Scientist: The target is a lipocalin-like protein from an unclassified Marinobacter: MTKFIFALTATLLLTACGSSNIEPFLGTWIEVKDNGYEQMTLTVTKDSSDKVNMLHDRIITKTNVTFLVSDEKLVDLRNDQTKFELDGDYLVTVDADPTRYQKK

The starting antibody Fv, numbered sequentially along each chain, is: VH: EVQLVESGGGLVQPGGSLRLSCAASGFTLSDLGMHWVRQAPGKGLEWVAYINPDRGITYYADSVKGRFTISADTSKNTAYLQMNSLRAEDTAVYYCARNPEFDPDKQESPDALEYWGQGTLVTVSS VL: DIQMTQSPSSLSASVGDRVTITCRASQSVKSYLAWYQQKPGKAPKLLIYSADTLQSGVPSRFSGSRSGTDFTLTISSLQPEDFATYYCQQGYDVPWTFGQGTKVEIK

The two are predicted to dock like this:
């Protein structure tokens, strides 16, 4: 499998397609700041069919985390907590004070 | 074991210059960079400057921008703070400091300062 | 610049007391907030990072919490070695900024 497709759902799928599940997350995301000048970035790349690597470049520090992709969510493998989810065209943190990122 | 040792402090007249050194051991300077933080006598902490040699970046607090220059010699695992046009308000203990180690299990490198040198005193006075 | 305002500026307490120190940010810093302890003549010591994560080797009587732009350092049962000045620091944006400090003194 691999690749495709879409039509393949159900019993035979699926797993894999994990590759299509990761696609919406891939790329470079830029923090949406209302009043800031510098924009922080998330660079999301493929790790496997159902996992991505995210480099969070905060200028002084960098954090590189591997997430499991489940539906439209990024799940931290260390504690099974959802850390990010897609909200329309935005990638947002799952917390009480969400940070929003838009794809570059 | 991580160790940071500042040197180069002393008494200098206003308008003078001084160069501080921060010798690092127990880690590679280029991995996380280095901060300078100062504390005027009896006062709080003020972040001054940051360098990351691998990323080729430097940042300065507005209070020192244009007068201070942070640099590093990665072959000596040492960071430097060149202080020019010194003013009385630059009188402080100057610390070099570094972020916590990256924890691969937690996959994070916190925006905080775990390792600090002992500090070196700079006195700017007539 | 993001301003960090600590309260109180000082407090007196006895061994065994619960001590609470508050730090307020002038804008959201998310959870990029650290707490430090400093004793006279010494460099600061990191206690808490990421608002509520205890630094390795720091006693469990120290804890941190966040509510919006308000952050709290709590010492659940004050010990003799805890008399010091405490600083918060935001690491959300450059320049990194510190609170003005809270001096905890023996009563």
């Amino acid at each position: 499998m691999t690749k495709f497709i879409f039509a393949l759902t159900a019993t035979l799928l699926l797993t894999a397609c994990g590759s299509s599940n990761i696609e919406p997350f891939l790329g470079t995301w830029i923090e949406v700041k209302d009043n800031g000048y510098e924009q922080m970035t998330l660079t999301v790349t493929k790790d496997s069919s159902d996992k991505v690597n995210m480099l969070h470049d905060r200028i002084i520090t960098k954090t590189n985390v591997t997430f499991l992709v489940s539906d439209e969510k990024l799940v931290d493998l260390r504690n099974d907590q959802t850390k990010f989810e897609l909200d329309g065209d935005y990638l947002v943190t799952v917390d009480a004070d969400p940070t929003r990122y838009q794809k570059k | 074991e991580v160790q940071l040792v500042e040197s180069g402090g002393g008494l200098v007249q206003p308008g003078g210059s001084l160069r501080l050194s921060c010798a690092a051991s127990g880690f590679t300077l280029s991995d996380l960079g280095m901060h300078w933080v100062r504390q005027a006598p009896g006062k709080g902490l003020e972040w001054v400057a940051y360098i990351n040699p691998d990323r080729g970046i430097t940042y300065y607090a507005d209070s020192v921008k244009g007068r201070f220059t942070i640099s590093a010699d990665t072959s000596k695992n040492t960071a430097y703070l060149q202080m020019n046009s010194l003013r009385a308000e630059d009188t402080a203990v100057y610390y070099c400091a570094r972020n916590p180690e990256f924890d691969p299990d937690k996959q994070e490198s916190p925006d905080a300062l775990e390792y600090w040198g002992q500090g070196t005193l700079v006195t700017v006075s007539s | 610049d993001i301003q960090m305002t600590q309260s109180p500026s000082s407090l007196s307490a006895s061994v065994g007391d619960r001590v609470t120190i508050t730090c307020r940010a002038s804008q959201s810093v998310k959870s990029y907030l650290a707490w430090y302890q400093q004793k006279p003549g010494k460099a600061p010591k990191l206690l808490i990072y990421s608002a509520d994560t205890l630094q390795s080797g720091v006693p469990s009587r120290f804890s941190g919490s966040r509510s919006g732009t308000d952050f709290t350092l709590t010492i659940s049962s004050l010990q003799p070695e805890d008399f010091a000045t405490y600083y918060c620091q935001q690491g959300y944006d450059v320049p990194w900024t510190f609170g003005q400090g809270t001096k905890v003194e023996i009563k």

Colleague: All structures and binding effects here are inferred by computation, not observed.

Scientist: Take heavy-chain lysine in place of Tyr59, leucine in place of Phe102 and leucine in place of Gln107, with light-chain leucine in place of Ser28. On the target, Tyr59 contacts Ile59, Phe102 grazes Asn64, Gln107 contacts Val65 and Thr66, and Ser28 hydrogen-bonds to Asp97. How does it fare?

Colleague: It comes out behind the starting design, our reference, in the prediction. No reliable pose emerges, though leucine side chains cannot supply the old hydrogen bonds.

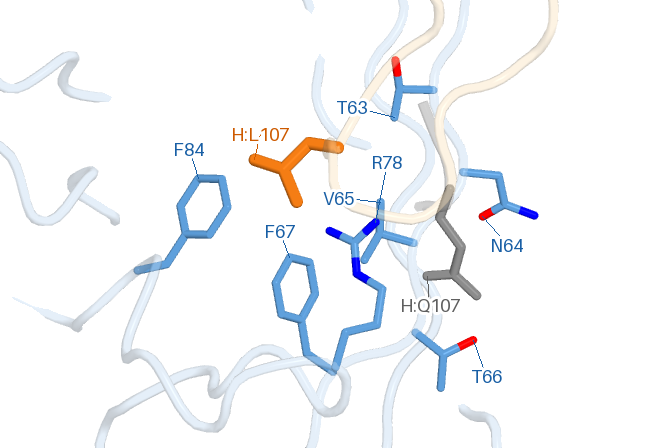
Leucine in place of heavy-chain Gln107, overlaid on the reference pose near target Val65 and Thr66, with old side chains gray, new ones orange and target residues blue. Only one of the repeated predictions is pictured each time, with dashes for its possible hydrogen bonds; some don't hold up in repeat predictions, and the text doesn't count them.

Scientist: What about heavy-chain tyrosine in place of His35 and arginine in place of Ser109? His35 rests against target Ile60, while Ser109 skims target Thr61 through Thr63.

Colleague: The modelled interaction gets weaker. Tyrosine still meets Ile60 and arginine only brushes Thr61, so the contacts leave the drop unexplained.

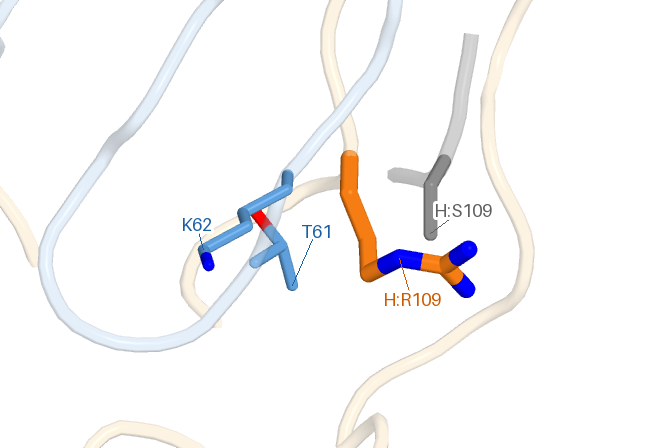
Arginine in place of heavy-chain Ser109, with target Thr61 and Lys62.

Scientist: And light-chain proline in place of Tyr92 with lysine in place of Asp93? Tyr92 hydrogen-bonds to target Glu31 and Arg58. Asp93 pairs with target Lys33 but lies near target Glu38.

Colleague: The pair is predicted to be tolerated, and the reference stays. Both new residues touch target Met40. Lysine forms a salt bridge with Glu31 but sits near Lys33, probably trading one charge conflict for another.

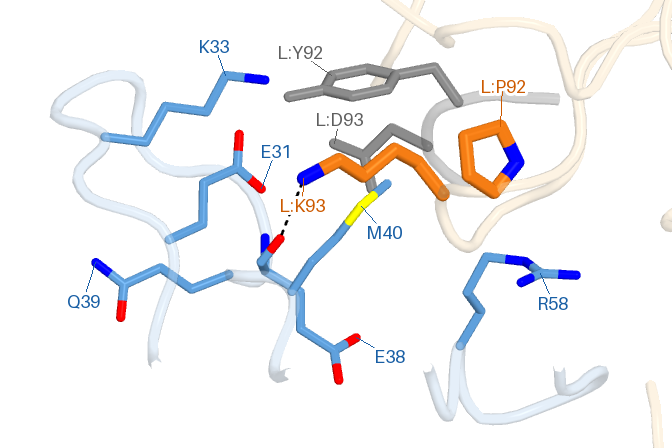
Proline and lysine in place of light-chain Tyr92 and Asp93, with target Glu31, Lys33, Glu38 and Met40.

Scientist: Suppose the heavy chain takes valine in place of Arg55, phenylalanine in place of Tyr59 and leucine in place of Phe102, and the light chain phenylalanine in place of Tyr92. Arg55, in CDR-H2, salt-bridges target Asp57 and hydrogen-bonds to the backbone of target Ile59 and Ile60. The others contact the target as before.

Colleague: That scores below the reference, without a dependable pose. Losing arginine's charge or the Tyr92 hydroxyl could matter, but neither is isolated.

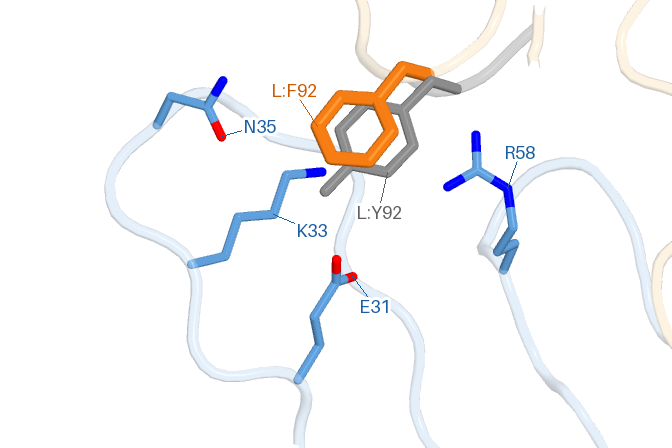
Phenylalanine in place of light-chain Tyr92, with target Glu31, Lys33 and Arg58.

Scientist: Now heavy-chain leucine in place of Arg55 and leucine in place of Asp111, with light-chain glycine in place of Tyr32 and isoleucine in place of Val94? On the target, Arg55 holds Asp57, Asp111 pairs with Arg58 and hydrogen-bonds to Thr61, Tyr32 leans on Arg58, and Val94 touches Ile60.

Colleague: These are predicted to be damaging, and the binder's placement is uncertain. Removing the partners of both Asp57 and Arg58 is a plausible cause.

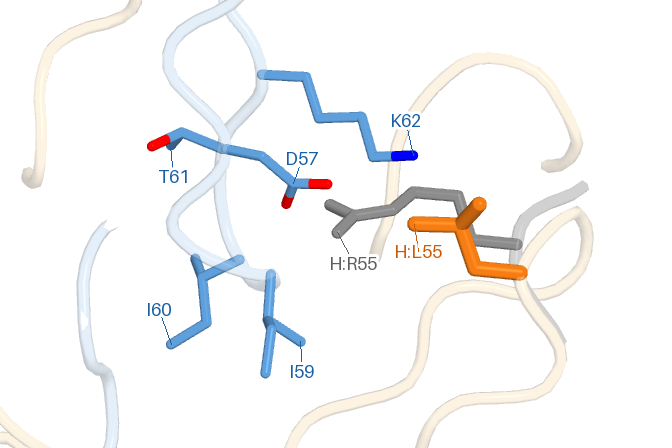
Leucine in place of heavy-chain Arg55, with target Asp57, Ile59 and Ile60.

Scientist: In CDR-L1, how about light-chain glutamate in place of Gln27, which grazes target Asn35, and asparagine in place of Tyr32, which lies against target Arg58?

Colleague: The modelled interaction is about unchanged, so the reference stands. Glutamate hydrogen-bonds to Asn35, while asparagine finds no lasting contact. Gain and loss may cancel.

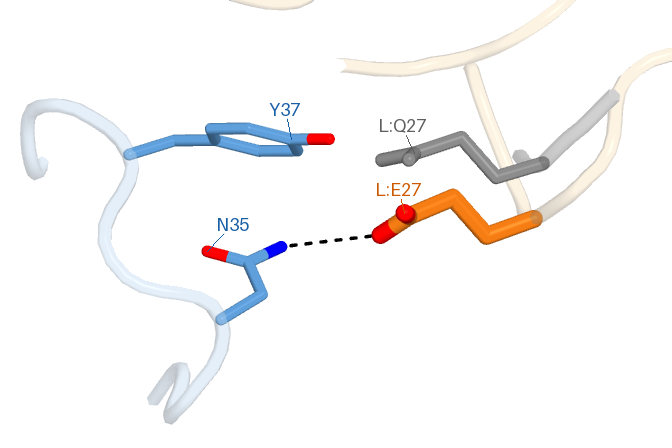
Glutamate in place of light-chain Gln27, with target Asn35 and Tyr37.

Scientist: Consider heavy-chain glutamate in place of Asn99 and proline in place of Gln107, plus light-chain histidine in place of Lys30 and aspartate in place of Tyr32. On the target, Asn99 skims Ile60 and Thr61, Gln107 meets Val65 and Thr66, and Tyr32 meets Arg58. Lys30 salt-bridges Asp97 and hydrogen-bonds along Asp97 to Thr99.

Colleague: This comes out far behind in the prediction, with no trustworthy pose. Histidine is shorter than lysine and mostly neutral, so it may serve Asp97 poorly, though any of the mutations could contribute.

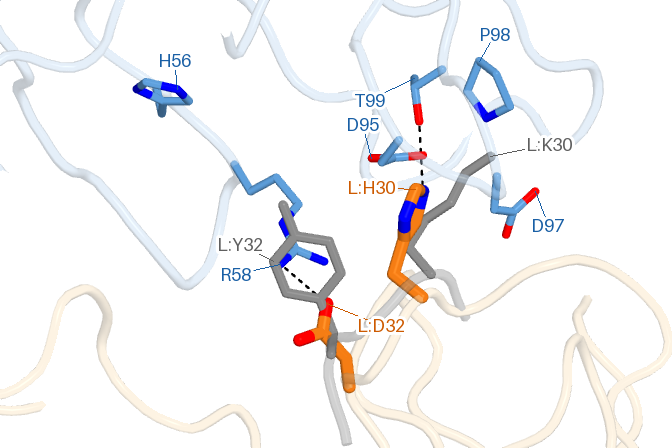
Histidine and aspartate in place of light-chain Lys30 and Tyr32, with target Arg58, Asp97 and Thr99.

Scientist: What of just serine in place of heavy-chain Arg55 and phenylalanine in place of light-chain Tyr92, the partners of target Asp57 and Glu31 respectively?

Colleague: The modelled interaction weakens and the pose is unresolved. Neither acid is likely to keep its partner, which suggests at least one of those links matters.

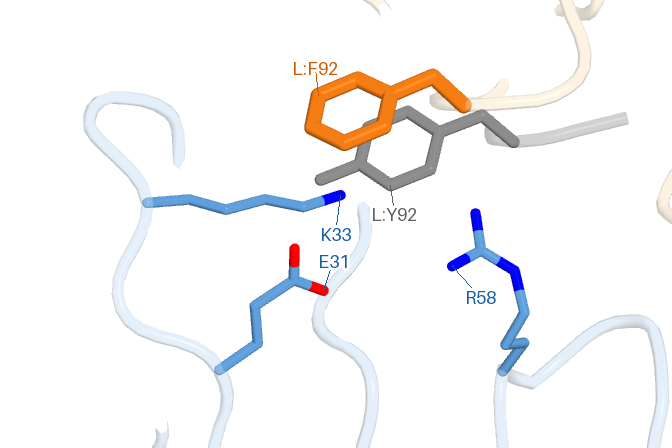
Phenylalanine in place of light-chain Tyr92, with target Glu31, Lys33 and Arg58.

Scientist: And asparagine in place of heavy-chain Ser109, with asparagine in place of light-chain Asp93? Ser109 brushes target Thr61 through Thr63, and Asp93 pairs with target Lys33 near Glu38.

Colleague: The pair comes out ahead in the prediction and becomes the reference. Heavy-chain Asn109 nestles against Thr61 and hydrogen-bonds with Lys62 and Thr63. Light-chain Asn93 hydrogen-bonds to Lys33 without placing a negative charge beside Glu38. Either could account for the gain.

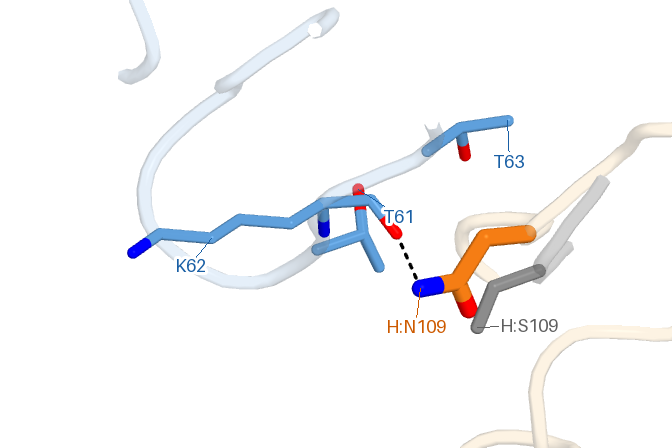
Asparagine in place of heavy-chain Ser109, with target Thr61, Lys62 and Thr63.

Scientist: From there, what about heavy-chain lysine in place of Arg55, tyrosine in place of Phe102 and serine in place of Asp111, with light-chain asparagine in place of Lys30? Phe102 grazes target Lys62 and Thr63. The others salt-bridge target Asp57, Arg58 and Asp97 respectively.

Colleague: It scores far below the reference, and no convincing pose forms. Serine and asparagine give up the charges behind those bridges, and lysine may not reproduce arginine's hydrogen bonding.

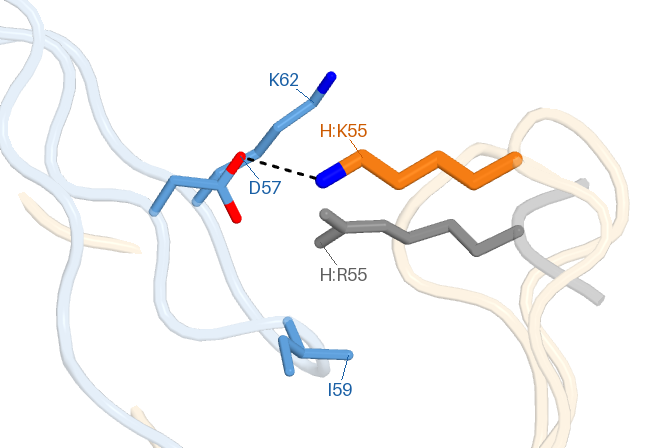
Lysine in place of heavy-chain Arg55, with target Asp57, Ile59 and Lys62.

Scientist: In CDR-H3, take heavy-chain tryptophan in place of Asp105 and serine in place of Gln107. The backbone of Asp105 hydrogen-bonds to target Arg78, and Gln107 rests on target Val65.

Colleague: These are predicted to be advantageous and are carried forward. The local contacts don't say why: tryptophan has no stable partner and serine merely brushes Arg78. The binder may settle differently, since heavy-chain Arg55 regains a hydrogen bond to target Ile60 and light-chain Asp1 reaches target Tyr37.

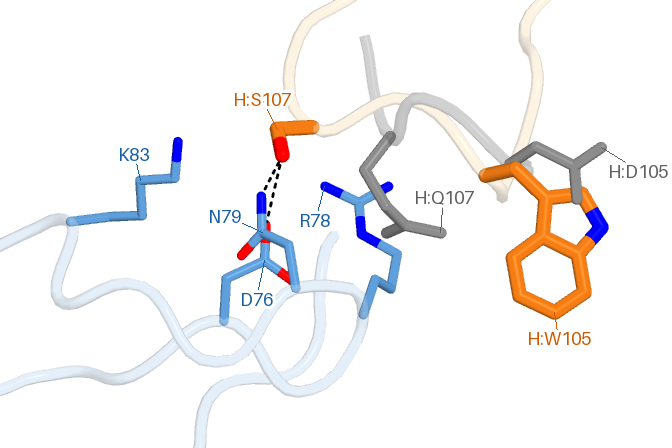
Tryptophan and serine in place of heavy-chain Asp105 and Gln107, with the old binder overlaid on the new pose near target Arg78 and Lys83.

Scientist: How about alanine in place of heavy-chain Pro104, whose backbone hydrogen-bonds to target Arg78, and tyrosine in place of light-chain Ser31, which has no regular contact?

Colleague: The mutant falls behind in the prediction. Alanine loses that bond and tyrosine finds no partner. Proline's rigidity may help shape the loop.

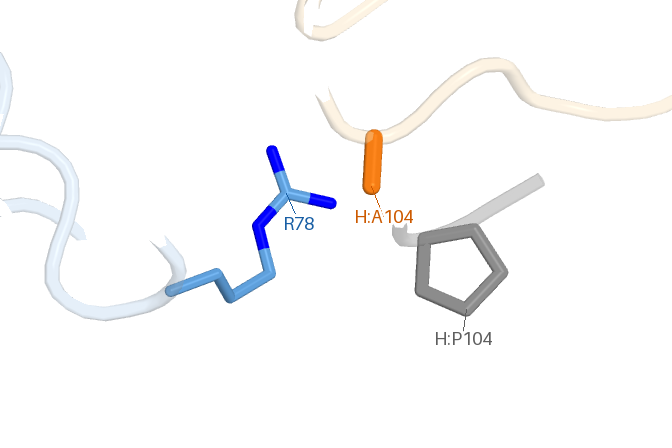
Alanine in place of heavy-chain Pro104, with the old binder overlaid on the new pose near target Arg78.

Scientist: Suppose we combine heavy-chain aspartate in place of Asn52 and isoleucine in place of Tyr59 with light-chain tyrosine in place of Ser31 and lysine in place of Thr53. Only Tyr59 steadily touches the target, at Glu38, Ile59 and Ile60.

Colleague: The modelled interaction gets stronger, making this the reference. Light-chain Tyr31 now lies against target Asp95, the new isoleucine only skims target Ile59 and Ile60, and the new charged residues make no steady contact. Heavy-chain His35, Asn99 and Pro100 gain contacts at target Ile60 and Thr61. Closer seating on that loop may explain the gain, but no single mutation can be credited.

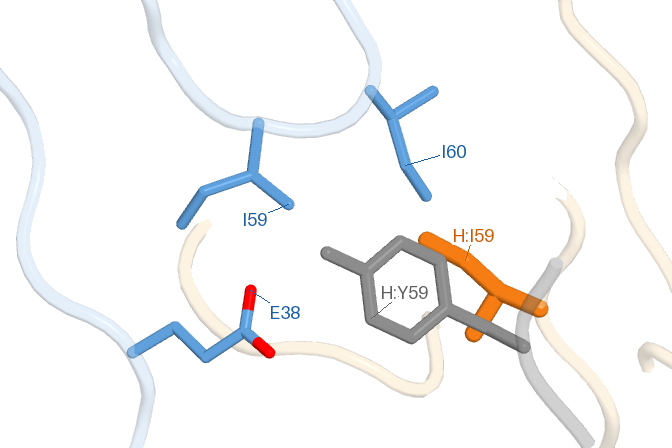
Isoleucine in place of heavy-chain Tyr59, with target Glu38, Ile59 and Ile60.

Scientist: What about heavy-chain asparagine in place of Ser107 and valine in place of Pro110? Ser107 now makes a backbone hydrogen bond to target Lys83, and Pro110 grazes target Arg58 and Thr61.

Colleague: That is predicted to be very damaging. Asparagine reaches target Asp76 and Arg78, and valine meets Thr61. However, heavy-chain Glu108 loses its salt bridge to Lys83, and heavy-chain Asn99 and Pro100 lose their contacts, so CDR-H3 probably shifts.

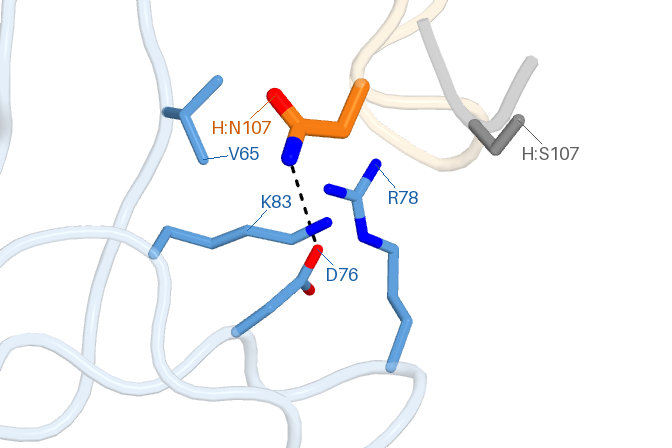
Asparagine in place of heavy-chain Ser107, with the old binder overlaid on the new pose near target Asp76, Arg78 and Lys83.

Scientist: And light-chain arginine in place of Lys30 with glutamine in place of Tyr92? Lys30 bridges to target Asp97. Tyr92 hydrogen-bonds to target Glu31 and lies against Lys33 and Met40.

Colleague: They score far below the reference and yield no reliable pose. Arginine keeps the charge, so its shape, or the missing aromatic ring at 92, may be responsible.

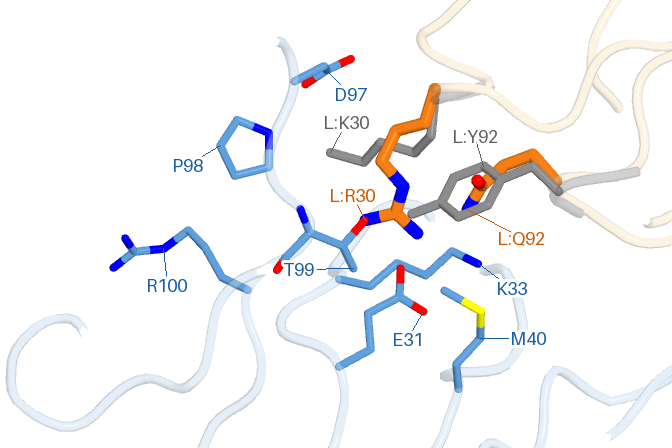
Arginine and glutamine in place of light-chain Lys30 and Tyr92, overlaid on the reference pose near target Glu31, Met40 and Asp97.

Scientist: Take leucine in place of heavy-chain Ser107, by target Lys83, and tyrosine in place of light-chain Trp96, which covers target Ile60 and Thr61.

Colleague: The modelled interaction gets much weaker. Leucine contacts target Asp76, Arg78 and Lys83, a charged patch for a greasy side chain, and tyrosine keeps only Ile60. Heavy-chain Arg55 and Asn99 lose their hydrogen bonds to Ile60, suggesting a looser hold on that loop.

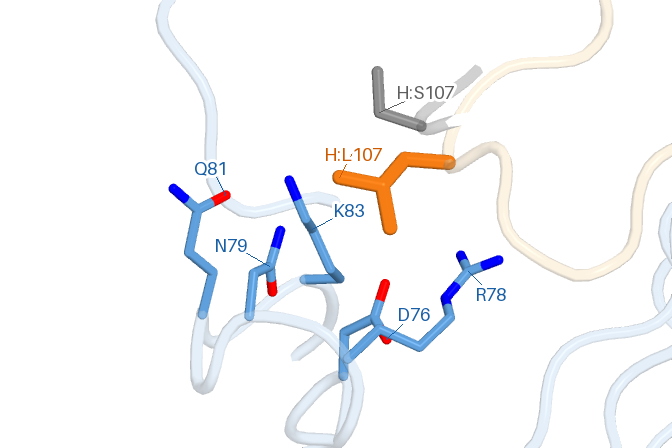
Leucine in place of heavy-chain Ser107, with the old binder overlaid on the new pose near target Asp76, Arg78 and Lys83.

Scientist: How about aspartate in place of heavy-chain Pro104, now only brushing target Arg78, and histidine in place of light-chain Tyr92, which contacts target Glu31, Lys33 and Met40?

Colleague: The mutant comes out well behind in the prediction. Aspartate skims target Asn64 and Val65 without pairing with Arg78. Histidine gives up tyrosine's contacts for a backbone bond to target Arg58, perhaps because it is too short to reach Glu31.

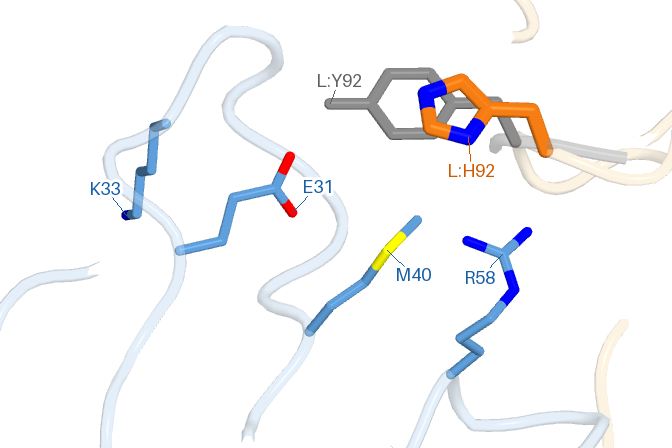
Histidine in place of light-chain Tyr92, with target Glu31, Lys33, Met40 and Arg58.

Scientist: Which design is best overall?

Colleague: The current reference, which scores far above the start and has a confidently predicted interface. It carries heavy-chain Asp52, Ile59, Trp105, Ser107 and Asn109, and light-chain Tyr31, Lys53 and Asn93: VH: EVQLVESGGGLVQPGGSLRLSCAASGFTLSDLGMHWVRQAPGKGLEWVAYIDPDRGITIYADSVKGRFTISADTSKNTAYLQMNSLRAEDTAVYYCARNPEFDPWKSENPDALEYWGQGTLVTVSS VL: DIQMTQSPSSLSASVGDRVTITCRASQSVKYYLAWYQQKPGKAPKLLIYSADKLQSGVPSRFSGSRSGTDFTLTISSLQPEDFATYYCQQGYNVPWTFGQGTKVEIK

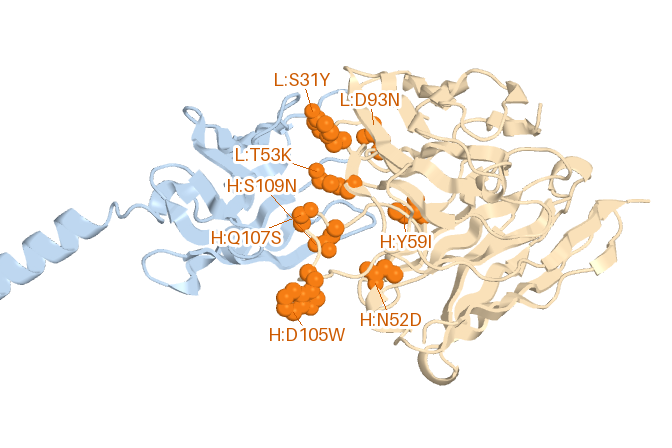
The final complex, with the target pale blue, the binder pale orange and side chains that differ from the start as orange spheres.

Scientist: So what does this target want from a binder?

Colleague: The predictions favor a close hold on target Asp57 through Thr61. Heavy-chain His35 and Tyr50 and light-chain Val94 and Trp96 surround its Ile60 with rings and nonpolar surface, while heavy-chain Tyr50, Arg55 and Asn99 hydrogen-bond to its backbone. They also favor matched charges: heavy-chain Arg55 for target Asp57, Asp111 for target Arg58 and Glu108 for target Lys83, with light-chain Lys30 and Arg66 for target Asp97.

Light-chain Tyr92 offers a ring and hydroxyl that suit target Met40 and Glu31. Neutral amides fit at light-chain 93 and heavy-chain 109, and a small serine at heavy-chain 107.

The predictions argue against replacing heavy-chain Arg55, Asp111, Pro104 or Pro110 or light-chain Lys30, and against enlarging heavy-chain Ser107. Replacing light-chain Tyr92 is tolerated only as proline alongside Lys93. Every mutant combines mutations, so these preferences for individual positions remain inferences.